Researcher: The target is the anaerobic ribonucleoside-triphosphate reductase activating protein from Epilithonimonas vandammei, possibly just one domain of it: MLNPETFEKLLLKYSETITCVIFMGGEWSCLELLILINIVKEFSLKVALYTGLNEKQIQRKYPELLNILDFIKTGKWISSLGGLDKLKTNQILKDLRSGEILNKYFLH

The starting nanobody, numbered sequentially along its chain, is: EVQLVESGGGLVQAGGSLRLSCAASGFTSNAYLETWYRQAPGKEREWVAAIFRRGPIYYADSVKGRFTISRDNSKNTVYLQMNSLKPEDTAVYYCNVLIKLPSGRFRDYWGQGTQVTVSS

This is the structural model for those sequences.
């Protein structure tokens, strides 16, 4: 688990070369995740969360994350449905600022 | 040296209200995050409300709409207004202050806790 000090050092090192930080899970430790997200926003970077929960679950359990994230990918991995590059997928990538579903940019 | 003293706990009937205070001494202008935690007997300590220095306020789902965190910088004090209290809110409530030092290091400090007991 990254602590805030180590995380900020990583961002200082890479902030000029990246545009977005993606968190893979961690919503179950919501305050710790919020601390890290607030550090990202201090560097004026975009922030995303990839979660196995669906949007209804996130809205019910962690609505505060929807207010601060720029992007969210919801839906657990189900091998028969595939990922964002499949029309059948249960996974949704959403731009939380505009409300746009971004899955279409992953189709061929 | 940073010291945190919680007060305002006590016994209250379900549906009632209490206001907790966390008075800080030794500093306060450098606080990055101030958080109320609680711990019920036999359970892990859990956060309930947090206020960042720059204004974002967050609540755990179990207290949203009932608890309000606030800060009075002139008194170096953080408050937790607890309304519509339920027996499951019974716990020792702790104040935590996270300080971001100029070096980028983070240090946190804990108070001793104040007991809140909600009777049915």
């Amino acid at each position: 688990m990254l602590n805030p000090e180590t995380f900020e050092k990583l961002l200082l090192k890479y902030s000029e070369t990246i545009t977005c930080v993606i968190f893979m899970g961690g919503e179950w430790s919501c305050l710790e995740l919020l601390i890290l997200i607030n550090i990202v926003k201090e560097f004026s970077l975009k922030v995303a969360l990839y979660t196995g929960l669906n949007e209804k679950q996130i809205q019910r359990k962690y609505p505060e994350l929807l207010n601060i994230l720029d992007f969210i990918k919801t839906g657990k991995w189900i091998s028969s449905l595939g990922g964002l590059d499949k029309l059948k997928t249960n996974q949704i990538l959403k731009d939380l600022r505009s409300g746009e579903i971004l899955n279409k940019y992953f189709l061929h | 040296e940073v010291q945190l003293v919680e007060s305002g706990g006590g016994l209250v009937q379900a549906g009632g209200s209490l206001r907790l205070s966390c008075a800080a001494s030794g500093f306060t202008s450098n606080a990055y995050l101030e958080t109320w935690y609680r711990q019920a007997p036999g359970k892990e300590r859990e956060w309930v409300a947090a206020i960042f220095r720059r204004g974002p306020i967050y609540y755990a789902d179990s207290v949203k709409g009932r608890f309000t965190i606030s800060r009075d910088n002139s008194k170096n004090t953080v408050y937790l207004q607890m309304n519509s209290l339920k027996p499951e809110d019974t716990a020792v409530y702790y104040c935590n202050v996270l300080i971001k030092l100029p070096s980028g290091r983070f240090r946190d400090y804990w108070g001793q806790g104040t007991q809140v007991t909600v009777s049915s």

Modeller: Every structure here, and every gain, loss or tie, is computed rather than measured.

Researcher: The first round is K100R/G104S/F106I, all in CDR3. What happens?

Modeller: This is expected to be a weaker binder than the start. There, the binder's Lys100 forms salt bridges with target Glu8 and Glu42, Gly104 grazes Glu5 and Glu8, and Phe106 rests against Pro4 and Glu5. The variant has no reliable pose, so no single mutation can be blamed.

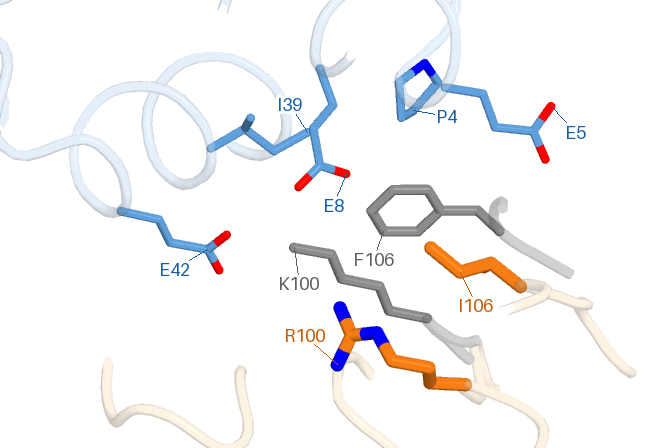
F106I and K100R laid onto the earlier pose near target Pro4, Glu5, Glu8, Ile39 and Glu42, with old side chains gray, new ones orange and target residues blue. Each close-up shows one of several predicted models, with close polar atoms joined by dashes; a bond that most other predictions lack is treated as absent in the text.

Researcher: What about R105K, in the same loop?

Modeller: Predicted binding is about unchanged. Arg105 packs against target Glu5 and forms a salt bridge with it. Lysine keeps only the packing, which suggests that the bridge contributes little.

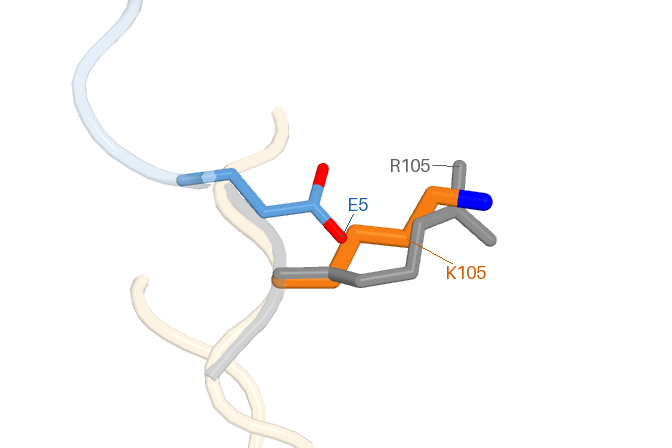
R105K beside target Glu5.

Researcher: And Y32I/F52L/D108N, one in each CDR?

Modeller: That is expected to be a much weaker binder. Tyr32 lies against target Glu42 and hydrogen-bonds to it, Phe52 covers Ile35 and Asn38, and Asp108 has no steady contact. Removing both rings may cost too much surface, though the variant cannot be placed with confidence.

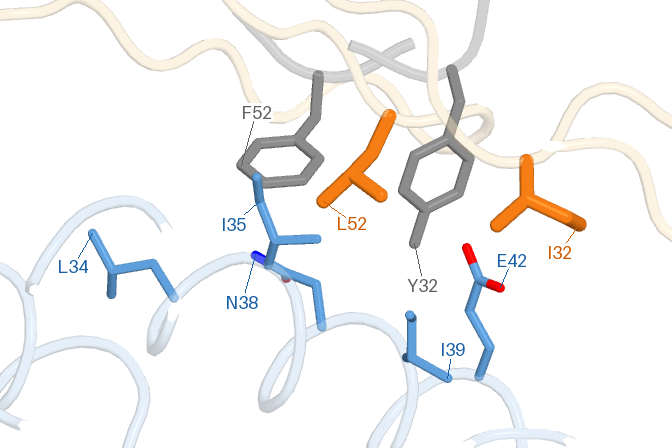
F52L and Y32I with target Leu34, Ile35, Asn38, Ile39 and Glu42.

Researcher: How does L33V/A50Q/F106W fare?

Modeller: The prediction is a far weaker binder, with no dependable pose. In CDR1, Leu33 packs against target Ile35, and in CDR2, Ala50 just reaches Leu31. Valine may fall short, or glutamine may crowd a hydrophobic spot, but neither effect can be separated from enlarging the ring at 106.

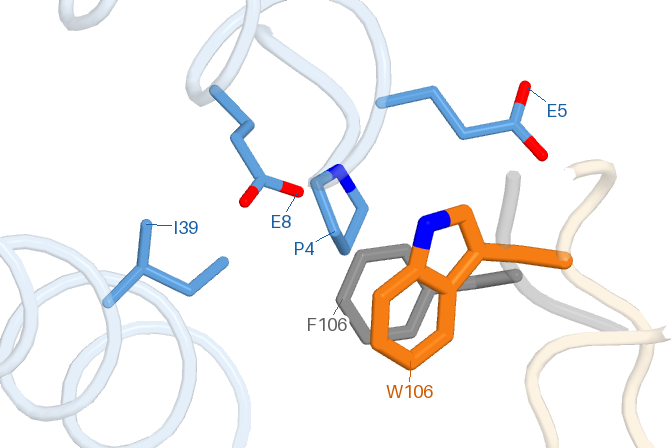
F106W laid onto the earlier pose near target Pro4, Glu5, Glu8 and Ile39.

Researcher: What comes of Y32F/F52Y/F106T?

Modeller: A much weaker binder is expected. Position 32 loses the hydroxyl that can bond to target Glu42, position 52 gains one near nonpolar Ile35, and position 106 gives up the ring that meets Pro4. The pose is too uncertain to show which matters.

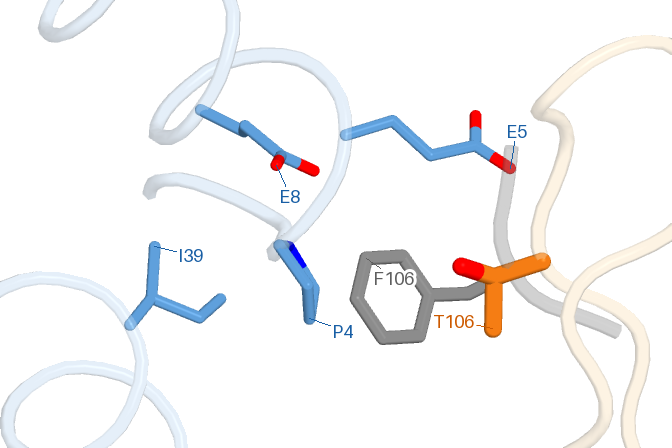
F106T laid onto the earlier pose near target Pro4, Glu5, Glu8 and Ile39.

Researcher: And Y59F, in CDR2?

Modeller: It should bind about as well as the start. Either ring only brushes target Glu64, so the hydroxyl seems dispensable. The binder's Phe52 adds a contact with Leu34, without apparent benefit.

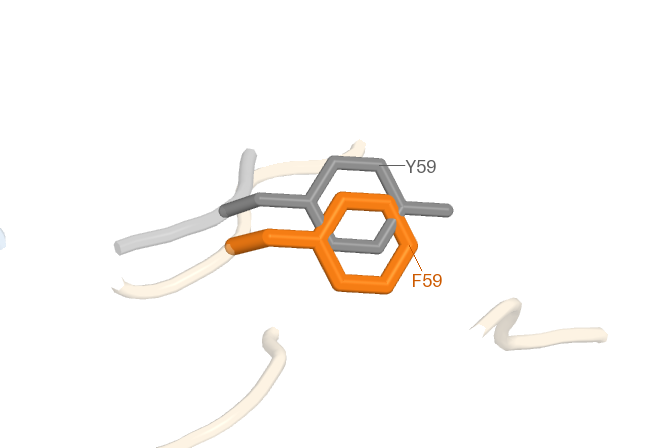
Y59F, with no target residue close enough to be drawn.

Researcher: What does P56L/L98W/F106R do?

Modeller: It is expected to make a weaker binder. Pro56 in CDR2 hardly reaches target Asn38, and Leu98 in CDR3 has no stable contact. Losing proline's rigidity, adding a bulky tryptophan or replacing the Phe106 ring with a charge could each hurt, and there is no trustworthy pose to decide among them.

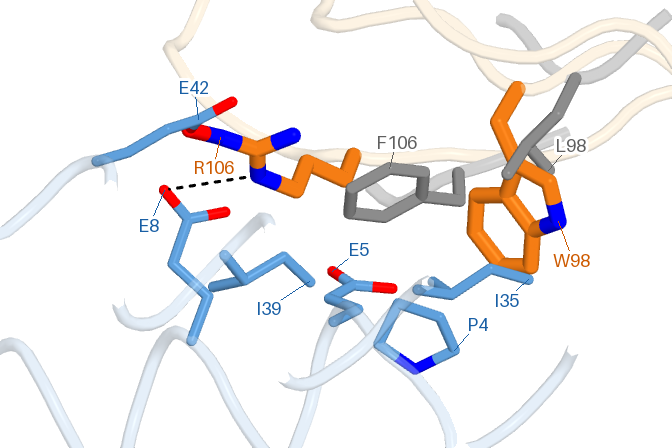
F106R and L98W with target Pro4, Glu5, Glu8, Ile35, Ile39 and Glu42.

Researcher: How about Y58K, in CDR2?

Modeller: This mutation alone is predicted to give a far weaker binder. Tyr58 packs against target Leu34 and Glu64. Lysine could in principle pair with that glutamate, but no convincing pose emerges. I infer that the site needs nonpolar cover for Leu34 more than a charge.

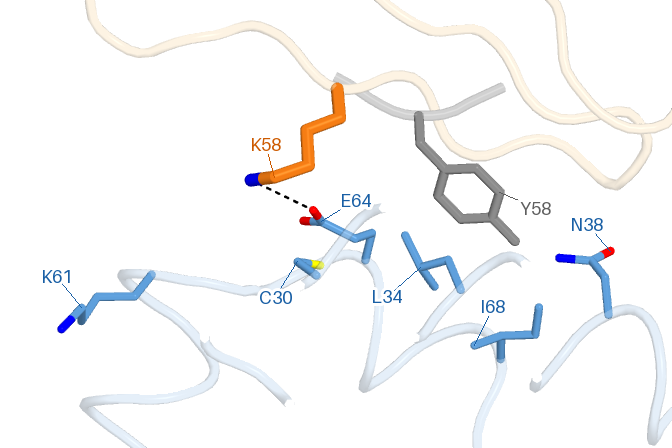
Y58K with target Cys30, Leu34, Asn38, Lys61, Glu64 and Ile68.

Researcher: And T35I/Y58H/L98R?

Modeller: The expectation is a weaker binder, again without a settled pose. The binder's Thr35, in CDR1, only skims target Leu31, and Leu98 holds no contact. Histidine puts a more polar ring by Leu34, which would fit the lysine result, but the other mutations may contribute.

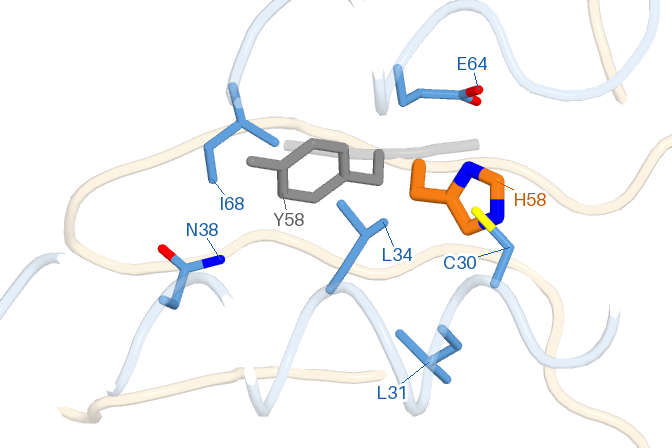
Y58H with target Cys30, Leu31, Leu34, Asn38, Glu64 and Ile68.

Researcher: Where does Y32V/F52L/P56S land?

Modeller: It is expected to be a much weaker binder. The rings that meet target Glu42, Ile35 and Asn38 give way to smaller side chains, and serine may loosen CDR2. This resembles the earlier round containing F52L, though neither isolates that mutation or yields a firm pose.

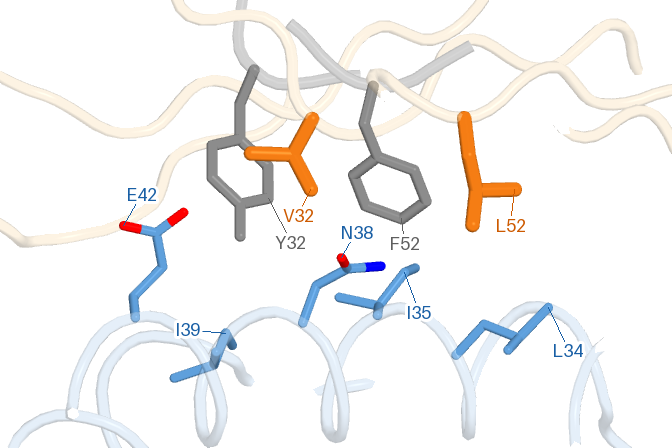
F52L and Y32V with target Leu34, Ile35, Asn38, Ile39 and Glu42.

Researcher: What about Y32F/R54L/K100R?

Modeller: This is expected to be a stronger binder, and it replaces the start as the best design so far. Phe32 gives up the hydrogen bond to target Glu42 but packs against Asn38, Ile39 and Glu42. In CDR2, Arg54 had no steady partner, whereas Leu54 lies against Lys41 and Glu42, whose side chains have nonpolar stems. Arg100 keeps both salt bridges and adds packing on Glu42. Elsewhere, the binder's Phe52 reaches Leu34 and Phe106 reaches Glu8. Broader packing probably explains the gain, but the credit belongs to the set.

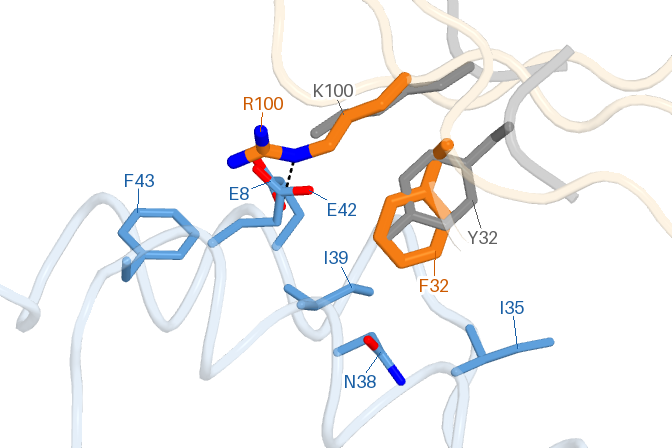
Y32F and K100R with target Glu8, Ile35, Asn38, Ile39, Glu42 and Phe43.

Researcher: On that design, how does F52T/R100K/G104S do?

Modeller: A far weaker binder is predicted. Threonine removes the ring spanning target Leu34, Ile35 and Asn38, lysine replaces the arginine bridging Glu8 and Glu42, and serine replaces a glycine with little contact. I suspect the lost ring, but the mutations come together and the pose is unresolved.

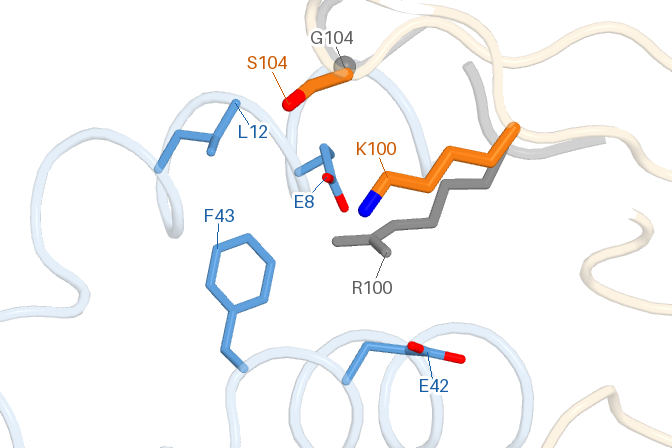
R100K and G104S laid onto the earlier pose near target Glu8, Leu12, Glu42 and Phe43.

Researcher: And Y58L?

Modeller: It is expected to give a stronger binder and is carried forward. Leucine keeps tyrosine's contacts with target Leu34 and Glu64 and adds Cys30 and Leu31. The binder's Phe32 also gains Ile35, and Phe52 gains Leu31. A branched, nonpolar side chain seems to fit this hydrophobic patch better than tyrosine, consistent with the poor predictions for lysine and the histidine-containing variant.

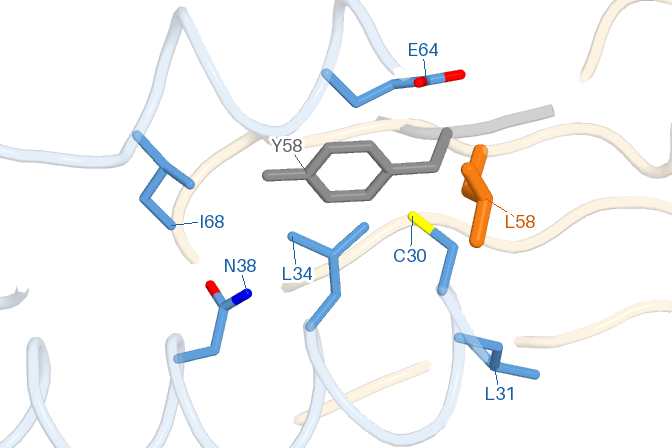
Y58L with target Cys30, Leu31, Leu34, Asn38, Glu64 and Ile68.

Researcher: What does F32L change?

Modeller: Predicted strength is level with the best design so far, so Phe32 stays. The ring touches target Ile35, Asn38, Ile39 and Glu42, while leucine keeps only Asn38, and Arg100 loses hold of Glu42. New contacts may compensate: the backbones of the binder's Leu54 and Gly55 hydrogen-bond to Asn38, and Leu33 meets Leu31.

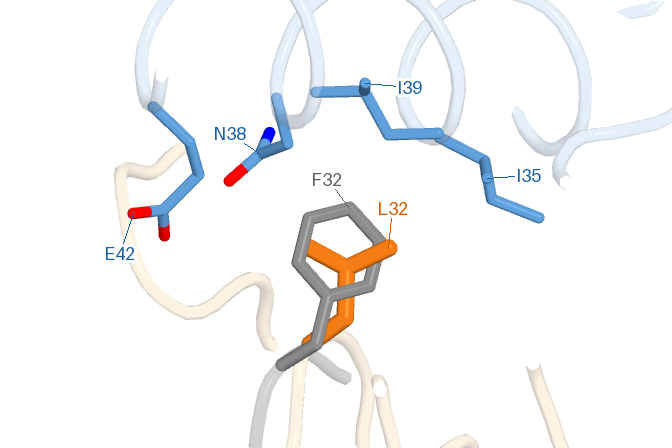
F32L with target Ile35, Asn38, Ile39 and Glu42.

Researcher: And F106W by itself?

Modeller: It is expected to be neither stronger nor weaker, and is not kept. Both rings pack against target Pro4, Glu5, Glu8 and Ile39. Tryptophan trades a backbone hydrogen bond to Glu5 for a hydrogen bond to Glu8, while Arg100 lets go of Glu42. Its tolerance here suggests that the earlier triple containing it suffered from L33V, A50Q or the combination.

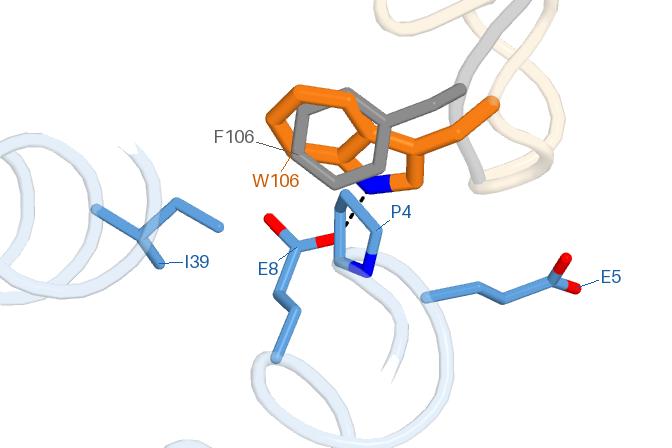
F106W with target Pro4, Glu5, Glu8 and Ile39.

Researcher: What happens with G104H?

Modeller: We expect a stronger binder, which becomes the best design so far. Glycine, with no side chain, only grazes target Glu5, Glu8 and Leu12. Histidine packs against Glu8 and Leu12 and hydrogen-bonds to Glu8. Its polar ring seems suited to this half-acidic, half-nonpolar spot, apparently outweighing the loss of Phe106's backbone bond to Glu5.

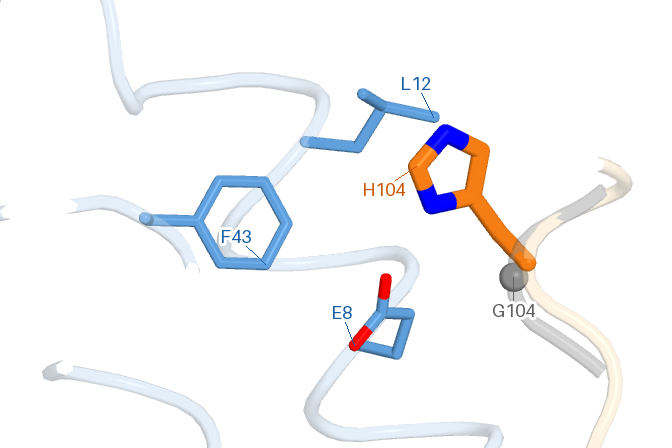
G104H with target Glu8, Leu12 and Phe43.

Researcher: How about F32S?

Modeller: That is expected to be a weaker binder. Serine keeps none of the ring's contacts with target Ile35, Asn38, Ile39 and Glu42. Arg100 also loses its Glu42 salt bridge and its packing on Glu8, although Leu33 gains Leu31. Since leucine is tolerated, position 32 seems to need nonpolar bulk, though not necessarily a ring.

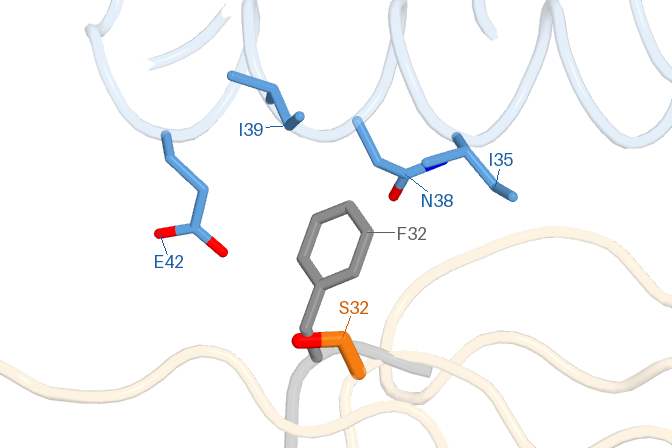
F32S with target Ile35, Asn38, Ile39 and Glu42.

Researcher: And F106Y?

Modeller: No real change in binding is predicted, so Phe106 stays. Tyrosine preserves the packing on target Pro4, Glu5, Glu8 and Ile39 and adds a hydrogen bond to Glu8. As with tryptophan, that bond brings no evident gain, perhaps because it competes with water.

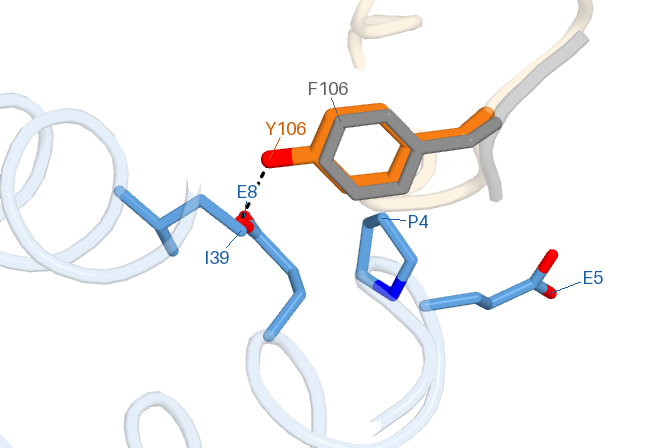
F106Y with target Pro4, Glu5, Glu8 and Ile39.

Researcher: Which design is best overall?

Modeller: The one carrying Y32F/R54L/Y58L/K100R/G104H. It is expected to be a much stronger binder than the start, with moderate confidence in its interface: EVQLVESGGGLVQAGGSLRLSCAASGFTSNAFLETWYRQAPGKEREWVAAIFRLGPILYADSVKGRFTISRDNSKNTVYLQMNSLKPEDTAVYYCNVLIRLPSHRFRDYWGQGTQVTVSS

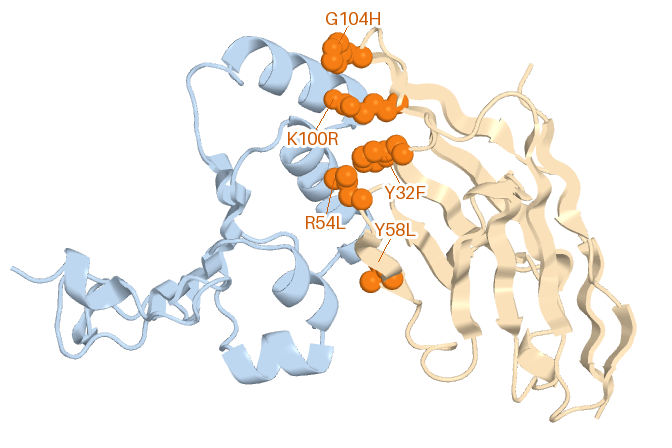
The whole final complex, with the target pale blue, the binder pale orange and side chains that differ from the start as orange spheres.

Researcher: What does this target want from a binder?

Modeller: The predictions favor nonpolar cover for the helical surface around target Leu31, Leu34, Ile35 and Ile39. The binder supplies it with leucine at 58, phenylalanine at 52 and phenylalanine or leucine at 32, supported by Leu33 and framework Trp47. Leu54 extends the packing to target Lys41 and Glu42.

For the acidic side, they favor a positive residue at 100, with arginine bridging target Glu8 and Glu42, while the binder's Arg53 also pairs with Glu42. Histidine suits 104, against Glu8 and Leu12. Any of the three aromatic rings tried serves at 106, and arginine or lysine at 105.

They argue against lysine at 58 and serine at 32. Replacing Phe52 or removing the ring at 106 also looks risky, though those changes appear only in combinations. Extra hydrogen bonds bring no predicted gain at 106, whereas every predicted improvement comes with broader packing.